Side-chain changes in a minibinder against an actinomycete acyl carrier protein

The binder covered a largely helical surface of an acyl carrier protein from Actinomycetes, made up of nonpolar side chains bordered by polar and charged ones. A structure prediction model supplied all the structures and outcomes below, so the effects on binding are presumably sensible estimates, but none was measured.

Target sequence: MSENPVVRDVDTVNESEVFDGIVSMLAEMLAEFDVDPSEIGRDTEFHDDLEMESIDLVALSGLLRERWGDQVNFAQFIAGMELEQIMHVTVGQLVRFVVDSVNNPSPGGEDQP

Starting sequence of the 65-residue minibinder: SIGRRERKEELMREPEARYNIMLEEAREGGASPEEVEALRAKLMILGERDADKIIEAEEAAEAAQ

Predicted structure:
Amino acid sequence: MSENPVVRDVDTVNESEVFDGIVSMLAEMLAEFDVDPSEIGRDTEFHDDLEMESIDLVALSGLLRERWGDQVNFAQFIAGMELEQIMHVTVGQLVRFVVDSVNNPSPGGEDQP
Amino acid sequence: SIGRRERKEELMREPEARYNIMLEEAREGGASPEEVEALRAKLMILGERDADKIIEAEEAAEAAQ
């Protein structure tokens, strides 16, 4: 039954793939604001640089789960942050979070660090 | 103005409903009740800030007219 390790590759992602996916997602979410995707970098802040509101953060959390799976839980990610940290969350921090979430999923859905 | 508190309550209705979605996601991911309550408080602060910005813009537009 060993076709090849292709199944394994589907279960992992790298930073570049995730970054490109998040930038594409943000460009679509913010299309009415004419955001230039090439200006979005890893140190871009969602709140101060992209002017995303708290409602947009809620929408973002759903899109992340749709794209990379239920183990990507943005709500839990920001739940562990102080308000000042949430206000300064960057695209790069989200990329790292998504990579870690996809590549290190919790076995059986139990409480895992 | 008479309507500022009422306007802010209007502006906060949708955000408050949307936050419940995010709070439930946090619970599904294993956030403790304390973490969920703290997240709610932080989202409320951010949402009120967003609402205040909208109201300030509305008031500035009225003053400019």

At the start, the binder's first helix ran from target Ile55, past Val58 and Ala75, to Gln76. Its second helix lay along target Ile78, Ala79, Leu83, Ile86 and Met87 and reached Glu53 and Ser54. A script chose the changes, all in the binder. Each design was built on and compared with the best one so far, called the reference, which was initially the starting sequence.

(1) E35Q was predicted to be harmless, but brought no gain. Binder Glu35, in the second helix, only grazed target Ala79, and glutamine did the same. Farther away, binder Glu14 lost contact with target Ile55. The charge at position 35 apparently mattered little in this arrangement, and the reference was unchanged.

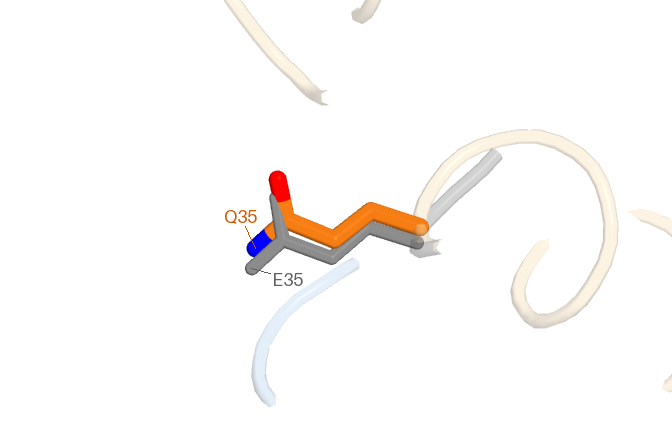
E35Q is shown with the old side chain in gray and the new one in orange; target residues, blue in the close-ups, are too distant to appear here. Dashes in these pictures mark polar contacts in a single prediction; some don't hold up in repeat predictions, and the text doesn't count them.

(2) G29P gave a far poorer predicted binder. Binder Gly29, at the end of the first helix, had made a backbone hydrogen bond to target Gln76, whereas the proline design could not be placed reliably on the target. Proline lacks a backbone NH and cannot adopt many conformations open to glycine, so it may have distorted the end of the helix. Gly29 was retained.

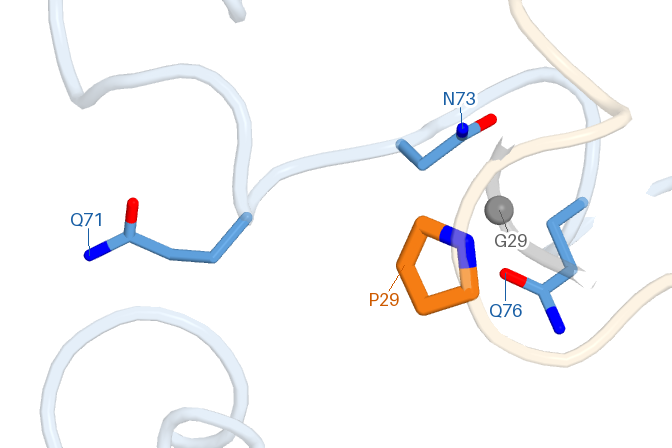
G29P is laid onto the earlier design's pose, beside target Gln71, Asn73 and Gln76.

(3) R49P scored below the reference and was dropped. Binder Arg49, in the second helix, had rested against target Met87, while proline met target Ile55 instead. Binder Leu43 gained packing and a backbone hydrogen bond with target Ser54, but the binder's Tyr19 lost its hydrogen bond to that serine, and its Glu14 and Asp50 lost contact with target Ile55 and Glu53, respectively. Such scattered effects suggested that proline had disturbed the helix and its seating.

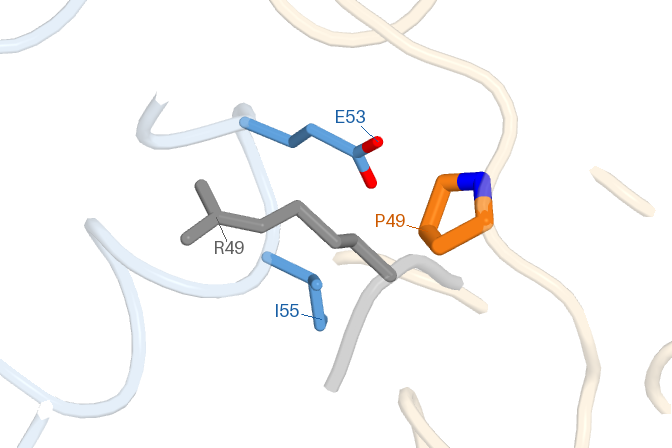
R49P is shown near target Glu53 and Ile55, with the old binder laid onto the new pose.

(4) A26S was expected to reduce affinity sharply. Binder Ala26, in the first helix, had sat against target Ala75. Serine gave up that contact and made a backbone hydrogen bond to target Asn73 as the binder moved on the surface. Binder Lys42 gained a hydrogen bond to the backbone of target Ile78, but packing was lost between binder Tyr19, Ile21 and Met22 and target Ser54, Val58 and Ala75, respectively. A hydroxyl may have been poorly suited to this nonpolar contact, and the change was discarded.

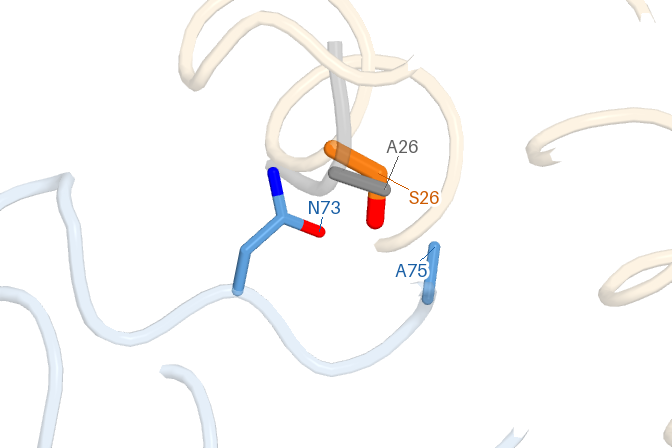
A26S is shown beside target Asn73 and Ala75, with the old binder laid onto the new pose.

(5) R49M was predicted to stabilize the complex, and this design became the reference. Methionine lay against target Met87 just as arginine had, so the contacts alone did not explain the gain. Plausibly, a flexible, uncharged side chain suited this nonpolar partner better than one ending in a charged group that needs to stay hydrated.

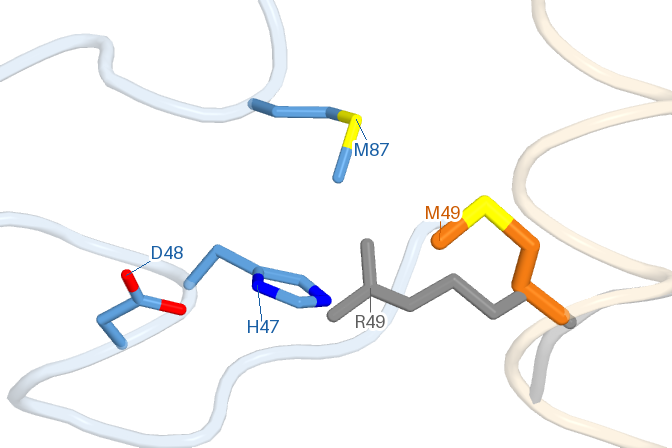
R49M is shown with target His47, Asp48 and Met87.

(6) M22Y scored far below the reference and was not kept. Binder Met22, in the first helix, had occupied a hydrophobic patch formed by target Val58, Phe74, Ala75 and Ile78. Tyrosine kept Val58 and Ala75, reached Ser61 and hydrogen-bonded to the Ala75 backbone, but lost Phe74 and Ile78. Binder Glu25 also lost its hydrogen bonds to target Ser61 and Asn73, and binder Ala26 left target Ala75. New packing by binder Tyr19, Leu39 and Leu46 did not compensate. Accommodating the hydroxyl may have drawn the ring away from the nonpolar patch.

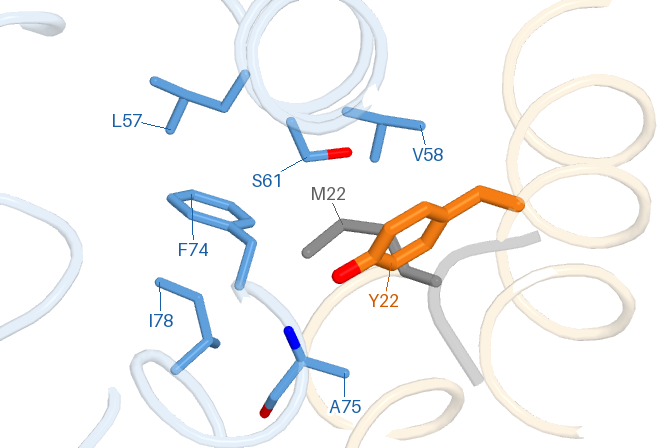
M22Y is shown among target Leu57, Val58, Ser61, Phe74, Ala75 and Ile78.

(7) M22F+D50H was a better predicted binder, and both changes entered the reference. Phenylalanine kept all of methionine's partners on the target and added Ser61, suggesting that the patch accepted a ring without a hydroxyl. In the second helix, binder Asp50 had hydrogen-bonded to target Ser54 but lay close to the like charge of target Glu53. Histidine gave up the Ser54 bonds and hydrogen-bonded to Glu53, presumably relieving the repulsion. Binder Lys42 also traded a hydrogen bond to the backbone of target Ala79 for contact with target Glu82. The gain could not be assigned to either change alone.

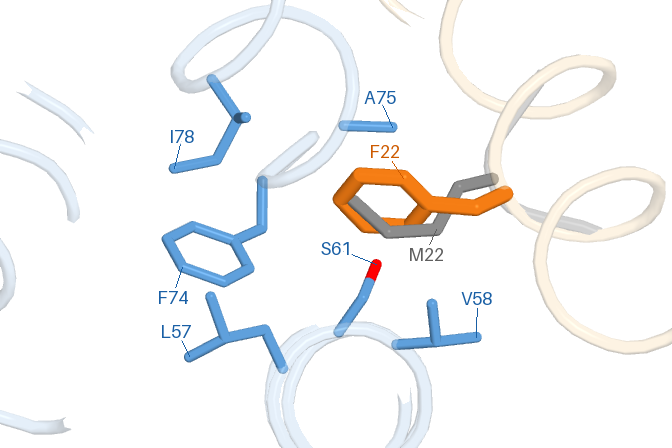
M22F is shown with target Leu57, Val58, Ser61, Phe74, Ala75 and Ile78.

(8) E25Q+L39W was predicted to be very harmful, and neither change was carried forward. Binder Glu25, in the first helix, had formed a salt bridge with target Arg65 and hydrogen bonds with target Ser61 and Asn73. Binder Leu39, in the second, had lain against target Ile78 and Ala79. The altered binder had no dependable modelled position. Glutamine cannot form the salt bridge, and tryptophan may have been too bulky, but either or both could have been responsible.

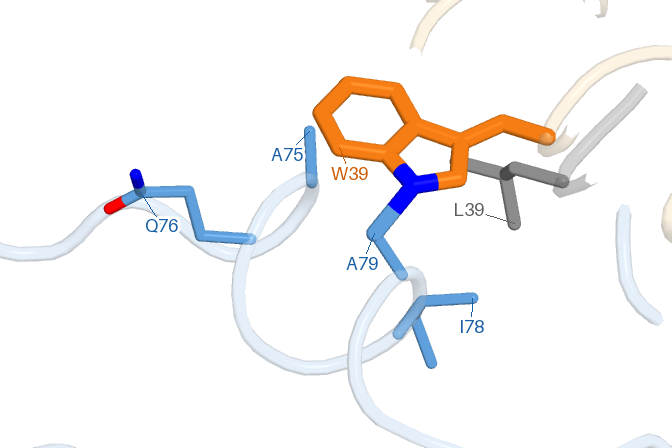
L39W is shown near target Ala75, Gln76, Ile78 and Ala79.

(9) A26M was predicted to destabilize the complex severely, so the reference stood. Methionine still touched target Ala75, as alanine had. However, binder Tyr19 lost its packing against target Ser54, binder Phe22 left target Ile78, and binder Glu25 lost its hydrogen bond to target Ser61. The side chain thus found no new partner, and fitting it in may have unsettled the first helix.

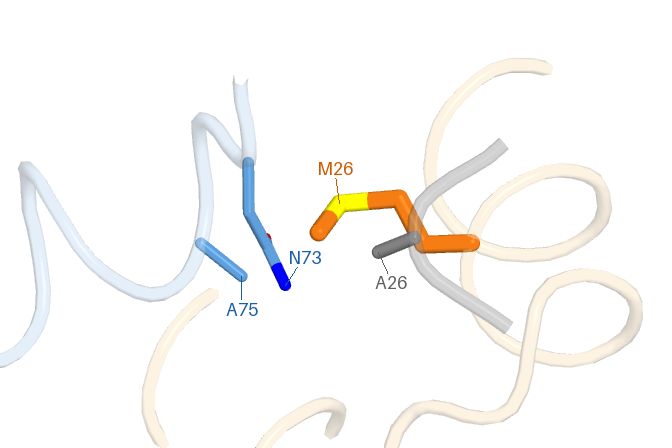
A26M is shown beside target Asn73 and Ala75, with the old binder laid onto the new pose.

(10) F22M+M49F gave a poorer predicted binder and was set aside. Restoring methionine at binder position 22 preserved contact with the hydrophobic patch but lost target Ser61. Binder Met49 had only brushed target Met87 in this reference, and phenylalanine found no consistent partner. The result was compatible with a preference for Phe22, for Met49 or for both, without separating them.

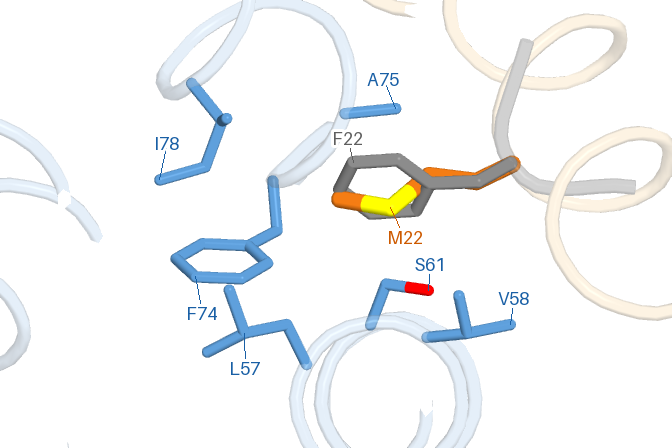
F22M is shown among target Leu57, Val58, Ser61, Phe74, Ala75 and Ile78.

(11) K42L was expected to reduce affinity. Binder Lys42, in the second helix, had stretched along target Glu82, Leu83 and Ile86 and hydrogen-bonded to the backbone of target Met81. Leucine kept Glu82 and Leu83 but lost Ile86 and the hydrogen bond. Lysine probably suited the site because its long hydrocarbon stem could cover nonpolar groups while its amine reached a backbone carbonyl. It stayed in the reference.

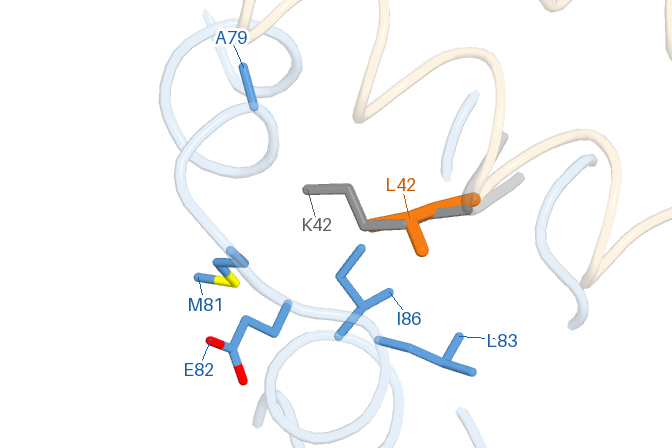
K42L is shown with target Ala79, Met81, Glu82, Leu83 and Ile86.

(12) A26L scored level with the reference and was not adopted. Leucine kept alanine's contact with target Ala75 and extended to target Gln76 and Ala79. Binder Lys42 regained its hydrogen bond to the backbone of target Ala79 while losing contact with target Glu82. Size alone therefore could not explain the result with methionine at position 26. Leucine's branched shape may have found enough new surface to offset the cost of accommodating it.

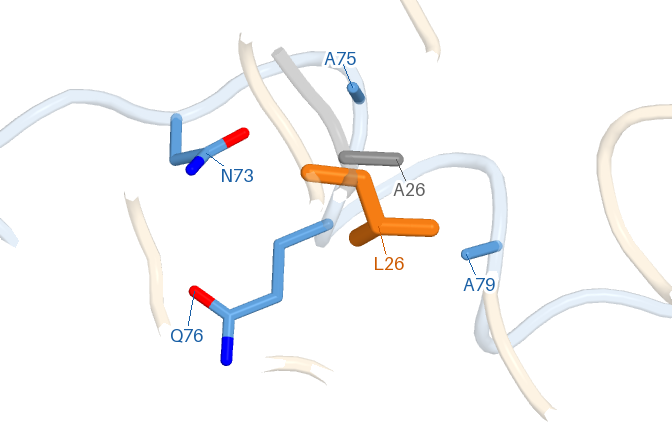
A26L is shown beside target Asn73, Ala75, Gln76 and Ala79.

(13) A31Q was predicted to be harmful, and alanine was kept. Binder Ala31, in the loop between the helices, had made only marginal contact with target Gln76. Glutamine was similarly peripheral to target Gln76 and Ala79. These contacts did not account for the decline.

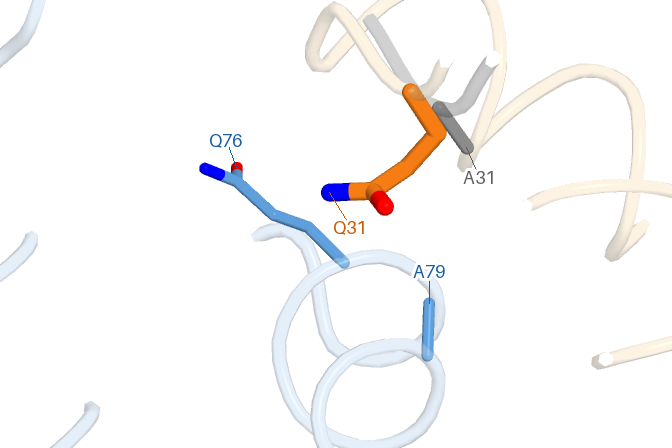
A31Q is shown near target Gln76 and Ala79.

(14) Y19F scored below the reference and was discarded. Binder Tyr19, in the first helix, had both leaned against target Ser54 and hydrogen-bonded to it. Phenylalanine preserved the packing but lost the bond. Because the two residues differ only by a hydroxyl, that group appeared useful at this polar site, in contrast to position 22.

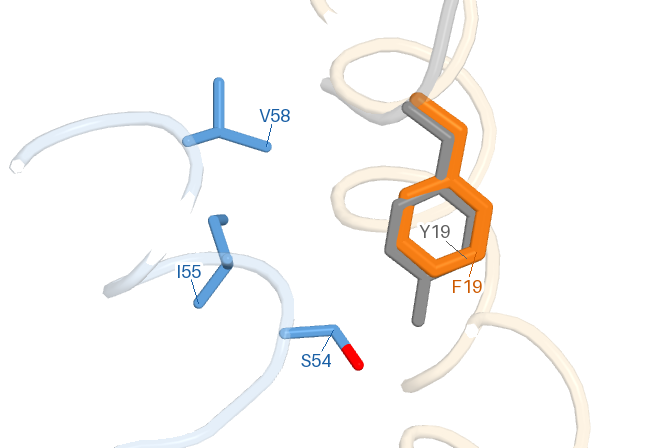
Y19F is shown with target Ser54, Ile55 and Val58.

(15) L39A was expected to enhance affinity, and this design became the reference. Leucine had contacted target Ile78 and Ala79, whereas alanine contacted target Ala75 and Ile78. Binder Glu35, previously peripheral, now lay against target Gln76 and hydrogen-bonded to it, and binder Ala26 gained a backbone hydrogen bond to target Asn73. The smaller side chain probably let this end of the helix pair settle closer to the target. Binder Phe22 lost target Ser61 and Ile78, and binder Glu25 lost its hydrogen bond to Ser61, so those contacts were evidently not essential.

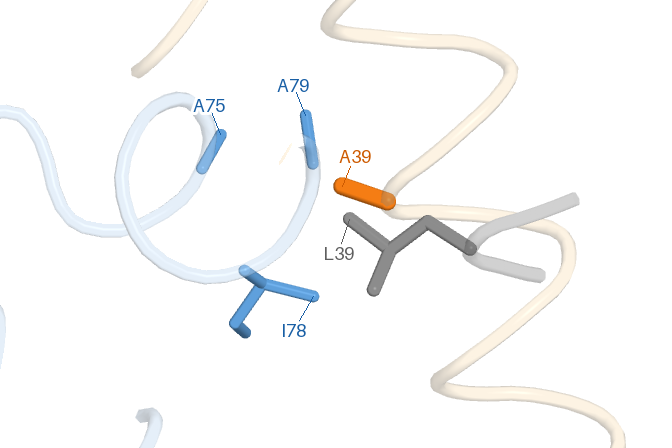
L39A is shown beside target Ala75, Ile78 and Ala79.

(16) A39V+L43F was predicted to leave affinity essentially unchanged, and the reference remained. Valine kept target Ala75 and Ile78 and added Ala79. Binder Leu43, in the second helix, had covered target Val58 and Ile78, and phenylalanine extended this to Ser54. Binder Phe22 regained target Ser61, and binder Gly29 made a backbone hydrogen bond to target Asn73. In exchange, binder Glu35 and Ala38 lost packing against target Gln76 and Ala79, respectively, and binder Lys42 lost a hydrogen bond to the backbone of target Ile78. The added bulk seemed to redistribute contacts without net benefit.

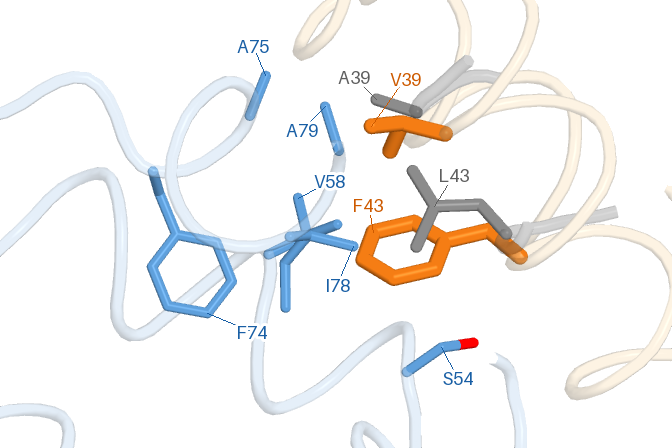
A39V+L43F is shown with target Ser54, Val58, Phe74, Ala75, Ile78 and Ala79.

(17) L43S+H50G was a much poorer predicted binder and was not retained. Serine lost leucine's contacts with target Val58 and Ile78 and only skimmed target Ser54. Glycine scarcely reached target Glu53, against which histidine had rested. Binder Tyr19 gained contact with target Val58, but this did not make up the difference. Uncovering the hydrophobic patch and placing flexible glycine in a helix were both plausible causes, and their effects were not separated.

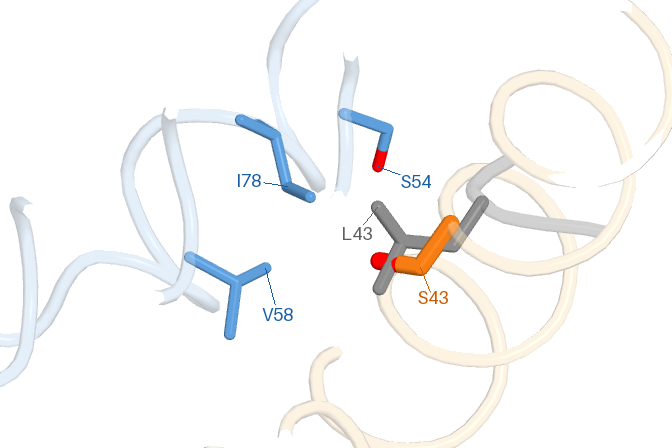
L43S is shown near target Ser54, Val58 and Ile78.

The best design overall was design 15, which carried M22F+L39A+R49M+D50H. It scored far above the starting sequence, and its interface was predicted with confidence.

Final sequence: SIGRRERKEELMREPEARYNIFLEEAREGGASPEEVEAARAKLMILGEMHADKIIEAEEAAEAAQ

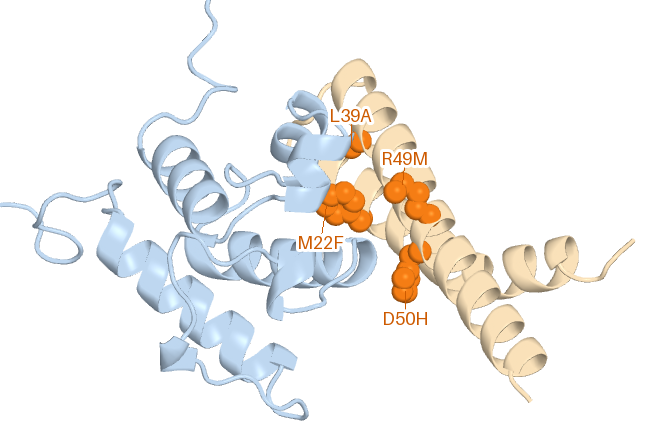
The whole final complex is shown with the target in pale blue, the binder in pale orange and the side chains that differ from the start as orange spheres.

Taken together, the predictions favored nonpolar cover for the target's Val58, Phe74, Ala75 and Ile78, supplied by binder Phe22 and Leu43, with a small residue at binder position 39. Alanine was preferred there over leucine, while valine at 39 and phenylalanine at 43 were tolerated together. Binder Ile45, Leu46 and Met49 covered the target's Leu83, Ile86 and Met87 region, where methionine was favored over arginine at 49. Binder position 26 accepted alanine or leucine.

Around this core, the predictions favored polar groups with specific partners: the binder's Tyr19 hydroxyl for target Ser54, and its long Lys42 for the target backbone at Ile78, Ala79 and Met81. The best design also paired binder Glu25 with target Arg65, binder Glu35 with target Gln76, and binder His50, in place of an acid, with target Glu53, although the value of each pairing there was not isolated. The predictions argued against proline at binder positions 29 and 49, tyrosine at 22, serine or methionine at 26, glutamine at 31, and the combinations E25Q+L39W, F22M+M49F and L43S+H50G.